Designing a nanobody against an AraC family regulator

How do you grip a surface where oily side chains, acidic groups and bare backbone lie side by side? Burying hydrocarbon is usually favorable, but every polar group pulled out of water needs a new partner. That is the problem posed by a patch of helices, strands and loops on an AraC family transcriptional regulator from Caballeronia insecticola. All the structures and binding effects here come from computation, not experiment.

The target, possibly one domain of the protein, is: MASFTTFTQRPSINDMRLSIFALDGVFDTGLTALLDTFATANELAALQGFDAAPVEVNLVGVRRRVRTALGFSAMVEPLSAVRQPDWVVVPARHAN

Our starting nanobody is: QVQLQESGGGLVQAGGSLRLSCAASGSTDNIFTMGWYRQAPGKEREFVAAILSGGTTNYADSVKGRFTISRDNAKNTVYLQMNSLKPEDTAVYYCAVYKYGGGLKSYWGQGTQVTVSS

Predicted structure:
């Protein structure tokens, strides 16, 4: 069979890096929806043999913990502890 | 942090077999996928095989029927049985782990060389 030289190769397997920058007072639904959405996307990518590049998601903040609008605490990483992201998302929070 | 230690690489003649192992240590809770990638000189890193925590496996077309991935959840270890090896399988093989916790994290081993001579 003749080989075709169409170069529709996928990008390298380096992960796309997303940082979710969570500030105190972040709305719980906004934060968890983002996390659940990317977790689900990565599971589907794994089931399909990584045809879609997985997304590395880092939950980052100013301190080591963030307090959500409803009063839950989540562990976060300081910005200095994560590799430079391709995207940063700042979920909505209570305004002062 | 997850530390990954690969082993089992080496030199083998075409048609031979090797078994790679990758042991994960450190914060190994919530690992949802373990897998293998490889990179040959002058080429981009490519997917080889993956196994999910539920046991579902997936393989690159180039290795189906020749390679088998398995895992031992008690030891947090993934194995790659490579049979019917070809010179084209020559590469550095990398173990990769994806886990939940503080986000969605990926961890990579340092790689183990597999060389298949004709």
């Amino acid at each position: 069979m003749a080989s075709f030289t169409t170069f529709t190769q996928r990008p390298s397997i380096n992960d796309m890096r997303l940082s979710i920058f969570a500030l105190d007072g972040v709305f719980d639904t906004g934060l968890t929806a983002l996390l659940d959405t990317f977790a689900t996307a990565n599971e589907l990518a794994a089931l399909q043999g990584f045809d879609a590049a997985p997304v590395e998601v880092n939950l980052v903040g100013v301190r080591r913990r963030v307090r959500t609008a409803l009063g839950f605490s989540a562990m976060v990483e300081p910005l200095s502890a994560v590799r430079q992201p391709d995207w940063v998302v700042v979920p909505a929070r209570h305004a002062n | 942090q997850v530390q990954l230690q690969e082993s089992g690489g080496g030199l083998v003649q075409a048609g031979g077999s090797l078994r790679l192992s990758c042991a994960a240590s450190g914060s190994t809770d919530n690992i949802f996928t373990m897998g293998w990638y490889r990179q040959a000189p002058g080429k981009e890193r490519e997917f080889v095989a993956a196994i999910l925590s539920g046991g579902t496996t997936n393989y690159a077309d180039s290795v189906k029927g020749r390679f088998t991935i398995s895992r031992d959840n008690a030891k947090n270890t993934v194995y790659l049985q490579m049979n019917s090896l070809k010179p084209e399988d020559t590469a550095v093989y990398y173990c990769a782990v994806y886990k939940y916790g503080g986000g969605l994290k990926s961890y990579w081993g340092q790689g183990t060389q597999v060389t298949v001579s004709s």

Numbering runs sequentially along each chain, without an antibody scheme. At the outset, the binder's CDR3 loop lies along the target strand around Val57, while CDR1 and CDR2 meet the helix bearing target Glu43 and Leu47. Each variant is built on and compared with the best design so far, the current lead.

When you put tyrosine in place of Gly103 in the binder's CDR3, predicted affinity falls. The glycine only brushes target Leu35, Val57 and Leu59, and the variant cannot be placed reliably. Tyrosine may fit poorly here, and we keep the starting design.

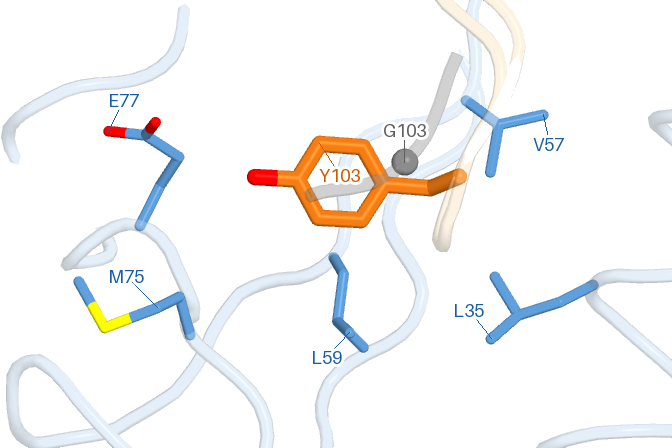
Tyrosine (orange) in place of binder Gly103 (gray), with target Leu35, Val57, Leu59 and Met75 in blue. In every panel, a dashed line is a polar contact in that particular model; the text counts only contacts that most of the models share.

Putting serine in place of Phe32, leucine in place of Ala50, valine in place of Leu52 and phenylalanine in place of Tyr100 renders the binder less potent in predicted binding. In the current lead, Phe32 rests on target Glu43, Tyr100 hydrogen-bonds to that glutamate, and Leu52 covers target Ala46 and Leu47. Weakening these helix contacts could be the cost, but no dependable structure emerges to tell us.

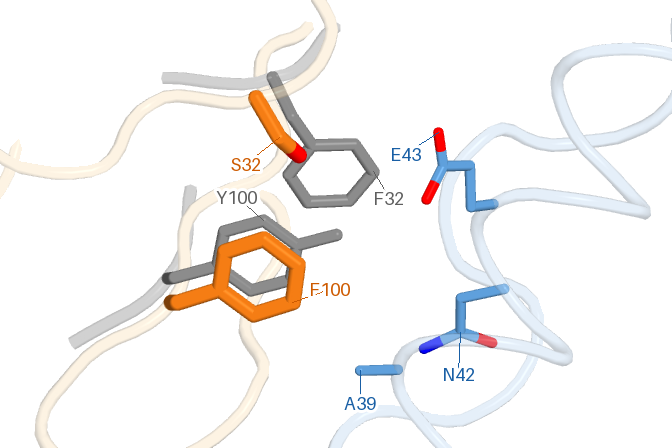
Phenylalanine in place of binder Tyr100 and serine in place of Phe32, with target Ala39, Asn42 and Glu43.

Our model suggests that isoleucine in place of Thr28, asparagine in place of Gly54, arginine in place of Tyr100 and serine in place of Lys105 together hinder recognition. The first two binder positions have no stable contacts to lose, whereas serine cannot reproduce Lys105's salt bridge to target Glu77. With the variant's placement uncertain, we cannot single out a cause.

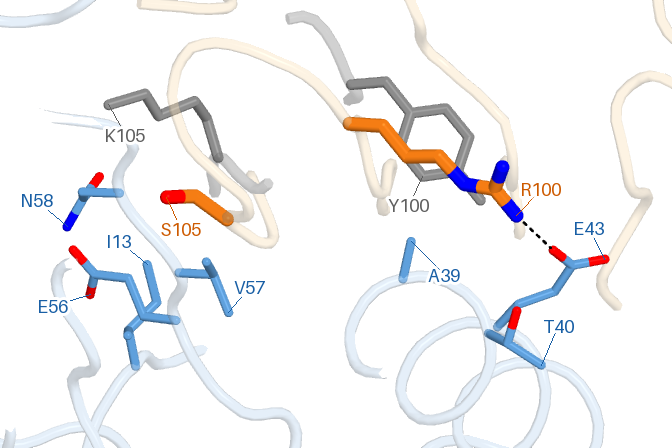
Serine in place of binder Lys105 and arginine in place of Tyr100, with target Ala39, Glu43, Glu56 and Asn58.

When you put serine in place of Asn58 in the binder's CDR2, computed affinity roughly holds. Asparagine hydrogen-bonds to the target backbone at Leu47 and Gln48, and serine does so at Ala46 and Leu47. One small polar group apparently stands in for another, and the current lead stays.

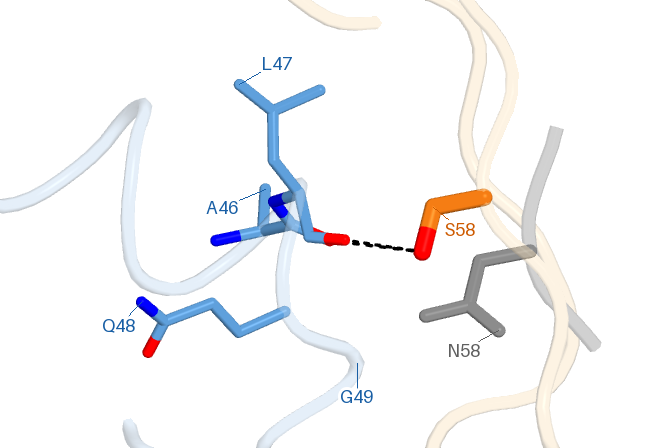
Serine in place of binder Asn58, with target Ala46 through Gly49.

Valine in place of Ala50, with histidine in place of Lys105, renders the binder more potent in modelled binding. Valine reaches target Ala46, where alanine makes no lasting contact. Histidine gives up lysine's salt bridge but lies against target Glu56 and Asn58, hydrogen-bonding to Glu56 as binder Ser106 loses its own bond there. Added packing may outweigh the losses, and both edits go forward.

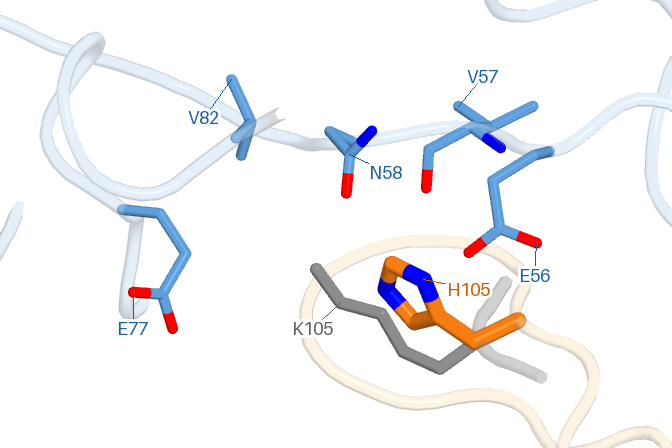
Histidine in place of binder Lys105, with target Glu56, Asn58 and Glu77.

Our model suggests that tryptophan in place of Gly102 enhances recognition. This CDR3 glycine merely skims the target, while the broad indole ring settles against target Leu35, Leu59 and Ala74. Covering that hydrophobic patch probably explains the gain, and this variant becomes the current lead.

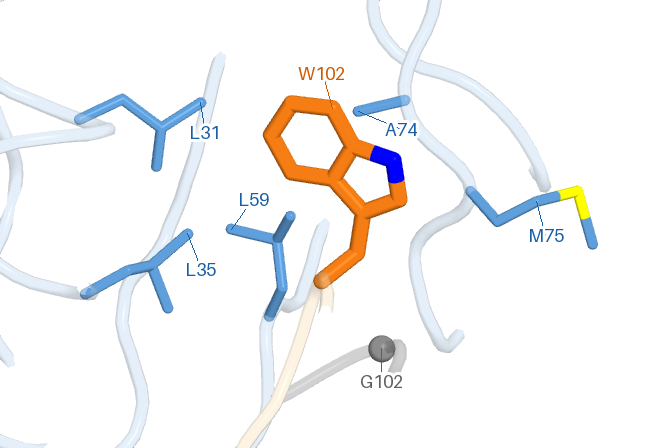
Tryptophan in place of binder Gly102, with target Leu31, Leu35, Leu59 and Ala74.

When you put proline in place of His105 and alanine in place of Ser106, predicted affinity falls sharply. In the current lead both binder residues hydrogen-bond to target Glu56, the serine having regained its bond. Those bonds vanish and the binder shifts. Neither new side chain can donate a hydrogen bond, and proline may also distort the backbone.

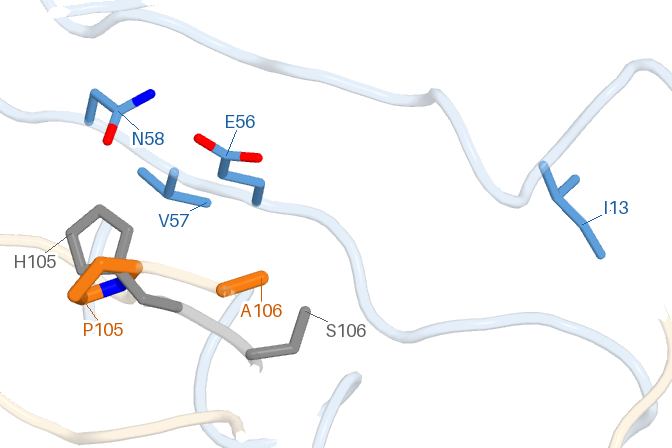
Proline in place of binder His105 and alanine in place of Ser106, with target Glu56, Val57 and Asn58.

Tyrosine in place of Ser106 renders the binder less potent, by our prediction. The ring leans on target Pro54, but binder positions 105 and 106 both lose their hydrogen bonds to target Glu56. A new bond from binder Tyr98 to target Asn42 apparently cannot compensate, so serine stays.

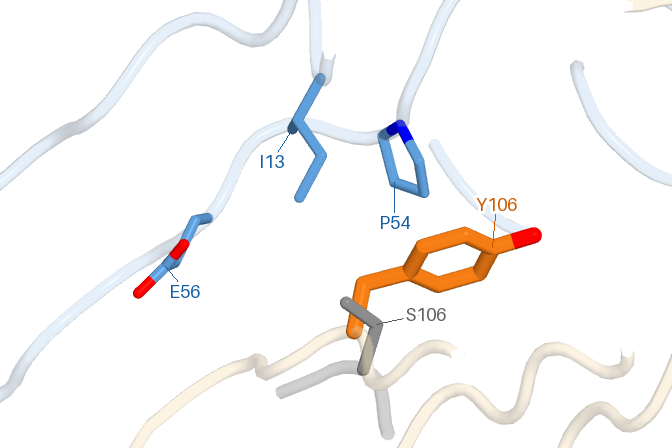
Tyrosine in place of binder Ser106, with target Ile13, Pro54 and Glu56.

Our model suggests that isoleucine in place of Thr33 leaves recognition about the same. This CDR1 threonine grazes target Ala46, while isoleucine sits against both Glu43 and Ala46. Extra contact brings no clear benefit, and the edit is set aside.

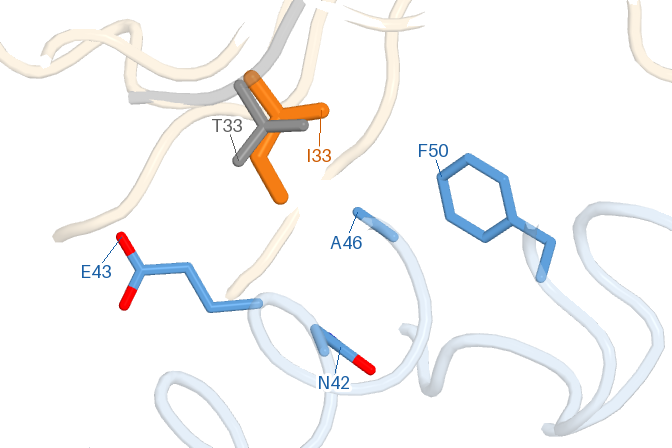
Isoleucine in place of binder Thr33, with target Asn42, Glu43 and Ala46.

When you combine isoleucine in place of Thr33, methionine in place of Tyr98, lysine in place of Tyr100 and histidine in place of Gly103, predicted affinity rises. Where glycine offers little, histidine lies on target Asn58 and Leu59 and hydrogen-bonds to the backbone of Leu59 and Met75. Binder Ile33 and Met98 meet target Asn42, and Lys100 preserves the contact with target Ala39. The binder also shifts, gaining framework contacts at target Pro11 and Ser12. Histidine is a tempting explanation, but the credit belongs to the group, and all four enter the current lead.

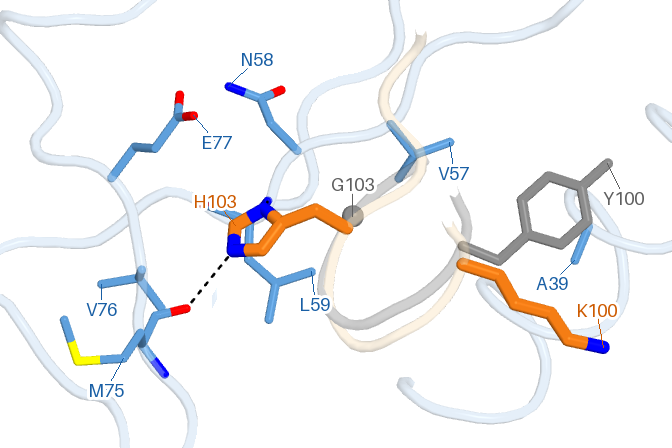
Histidine in place of binder Gly103 and lysine in place of Tyr100, with target Ala39, Asn58, Leu59 and Met75.

Leucine in place of Phe32 renders the binder less potent in computed binding. Both side chains touch target Ala39 and Glu43, though the flat ring may cover them better. Binder Arg45 also loses its hold on target Pro11 and Ser12. We keep phenylalanine.

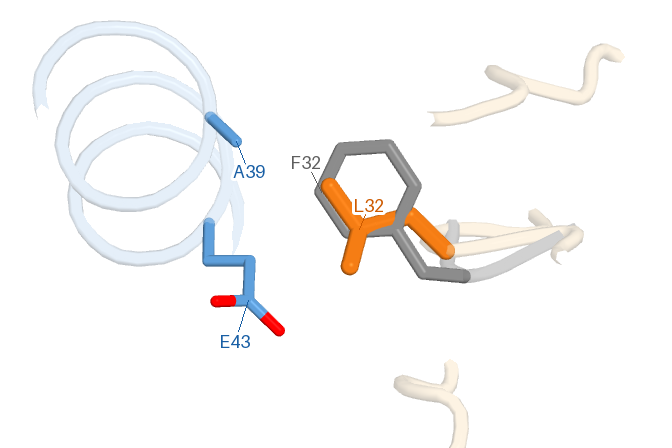
Leucine in place of binder Phe32, with target Ala39 and Glu43.

Our model suggests that methionine in place of Leu52, with tyrosine in place of the binder's Asn58, severely hinders recognition. Both original residues press on target Leu47, and the asparagine bonds to its backbone. Longer side chains may crowd this end of the helix, though we have no trustworthy arrangement of the variant to check.

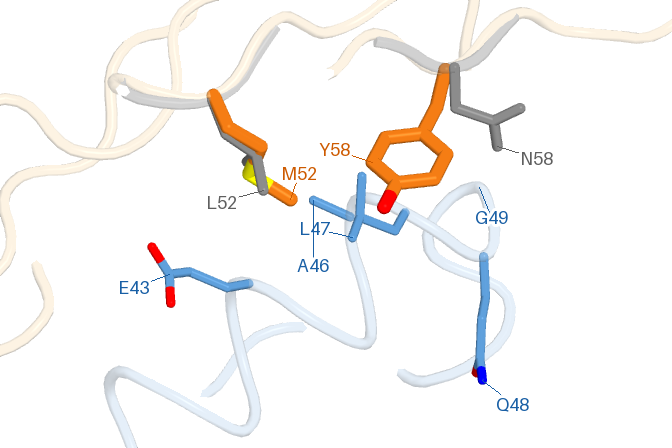
Tyrosine in place of binder Asn58 and methionine in place of Leu52, overlaid on the current lead's pose, with target Glu43, Ala46 and Leu47.

When you restore tyrosine in place of both Met98 and Lys100, and glycine in place of both Trp102 and His103, expected affinity drops steeply. The binder shifts, and the glycines surrender both the hydrophobic packing and histidine's bonds to the target backbone. This fits the earlier gains, and the current lead stands.

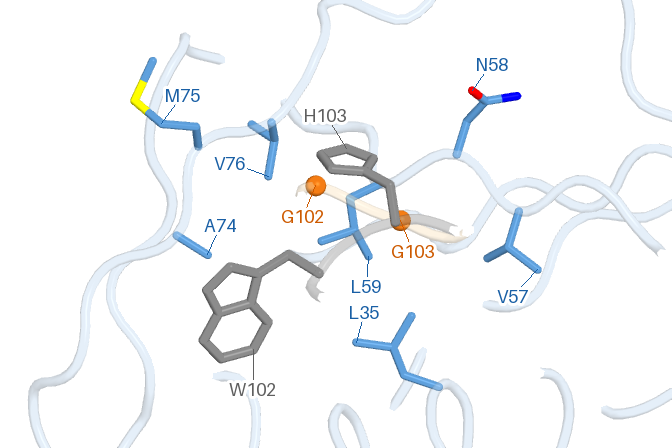
Glycine in place of binder Trp102 and His103, with target Leu35, Leu59, Ala74 and Met75.

Arginine in place of Gly101 renders the binder far less potent in predicted binding. Glycine scarcely reaches target Leu35, and arginine finds no steady partner. Elsewhere, contacts from binder Ile33, Tyr37 and Arg45 drop out as others form. The contacts don't readily explain so large a loss; perhaps the loop needs glycine's flexibility.

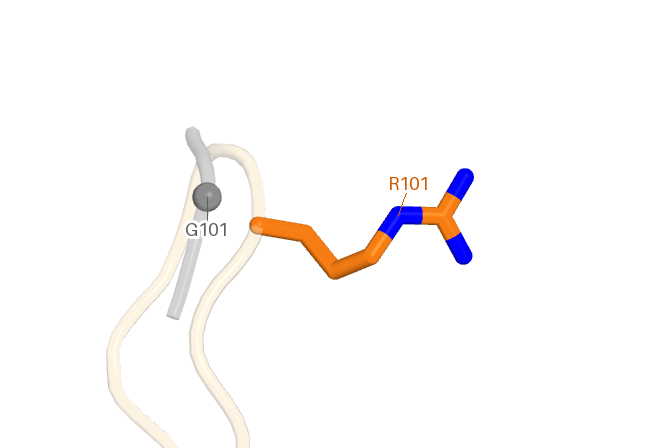
Arginine in place of binder Gly101, with no target residue near enough to show.

Our model suggests that valine in place of Thr57, lysine in place of Trp102, isoleucine in place of Leu104 and tyrosine in place of His105 together hinder recognition. Lysine bonds to the target backbone but abandons tryptophan's contacts with target Leu31, Leu35 and Ala74. Valine hardly touches the target, isoleucine keeps leucine's partners, and tyrosine rests on target Glu56 instead of Asn58. Uncovering the hydrophobic patch is a plausible cause, though not isolated here.

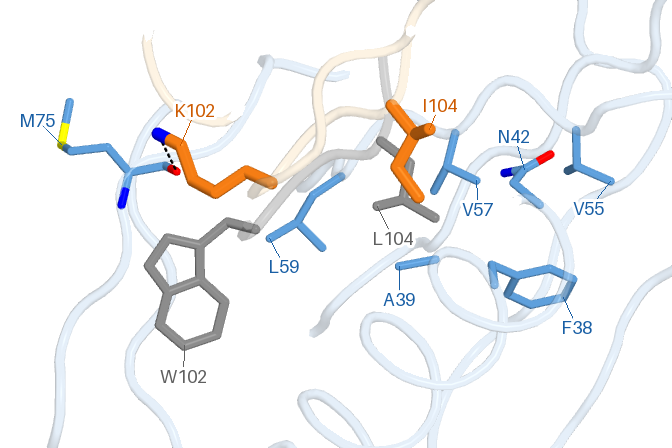
Isoleucine in place of binder Leu104 and lysine in place of Trp102, with target Phe38, Val57, Leu59 and Met75.

When you put isoleucine in place of Leu104 alone, predicted affinity rises. Either residue nestles against target Phe38, Ala39 and Val57 and pairs with Val57 backbone to backbone. Binder His105 now regains a hydrogen bond to target Glu56. Isoleucine branches close to the backbone, which may favor an extended strand. We keep it, and infer that the previous loss involves the accompanying edits.

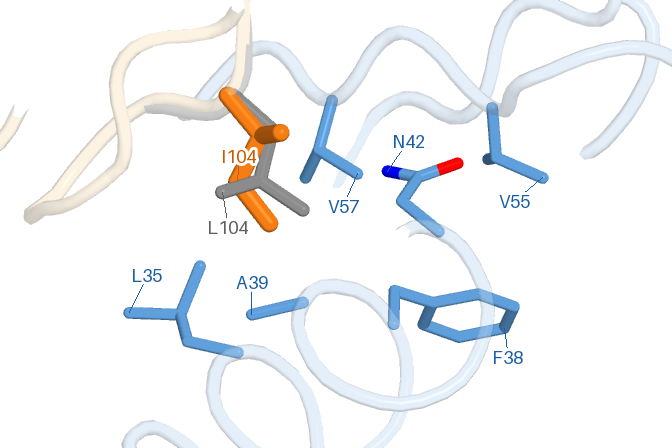
Isoleucine in place of binder Leu104, with target Phe38, Ala39 and Val57.

This last variant is the best overall, with a confidently modelled interface and far better predicted binding than the start. It carries Ile33, Val50, Met98, Lys100, Trp102, His103, Ile104 and His105.

Its sequence is: QVQLQESGGGLVQAGGSLRLSCAASGSTDNIFIMGWYRQAPGKEREFVAVILSGGTTNYADSVKGRFTISRDNAKNTVYLQMNSLKPEDTAVYYCAVMKKGWHIHSYWGQGTQVTVSS

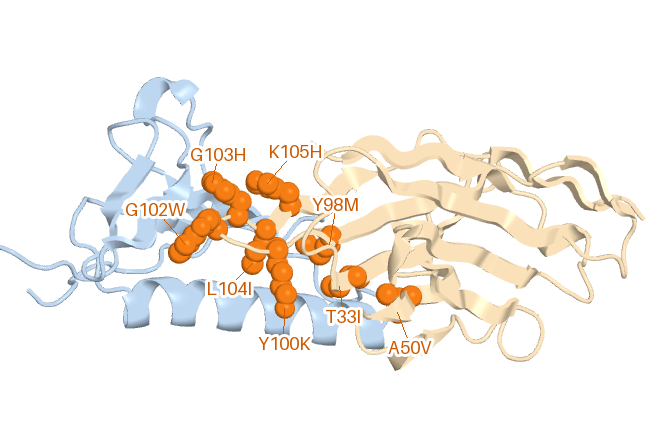
The final complex, with the target pale blue, the binder pale orange and side chains changed from the start as orange spheres.

So what does this target want? In the binder's CDR3, the predictions favor tryptophan at 102 over the target's leucine-rich patch and isoleucine at 104 against target Phe38 and Val57. Beside them they favor hydrogen bonding: serine at 106 and histidine at 105 for target Glu56, and histidine at 103 for the target backbone, though neither histidine is tested alone. Along the target helix, they favor an aromatic ring at binder position 32, compact hydrophobic residues at 50 and 52, and a small polar one at 58.

They disfavor arginine at binder position 101, tyrosine at 103 or 106, and combinations that lengthen the side chains at 52 and 58 or strip the hydrogen bonds from 105 and 106. The preferred binder covers the target's oily patches while supplying partners for the polar groups next to them.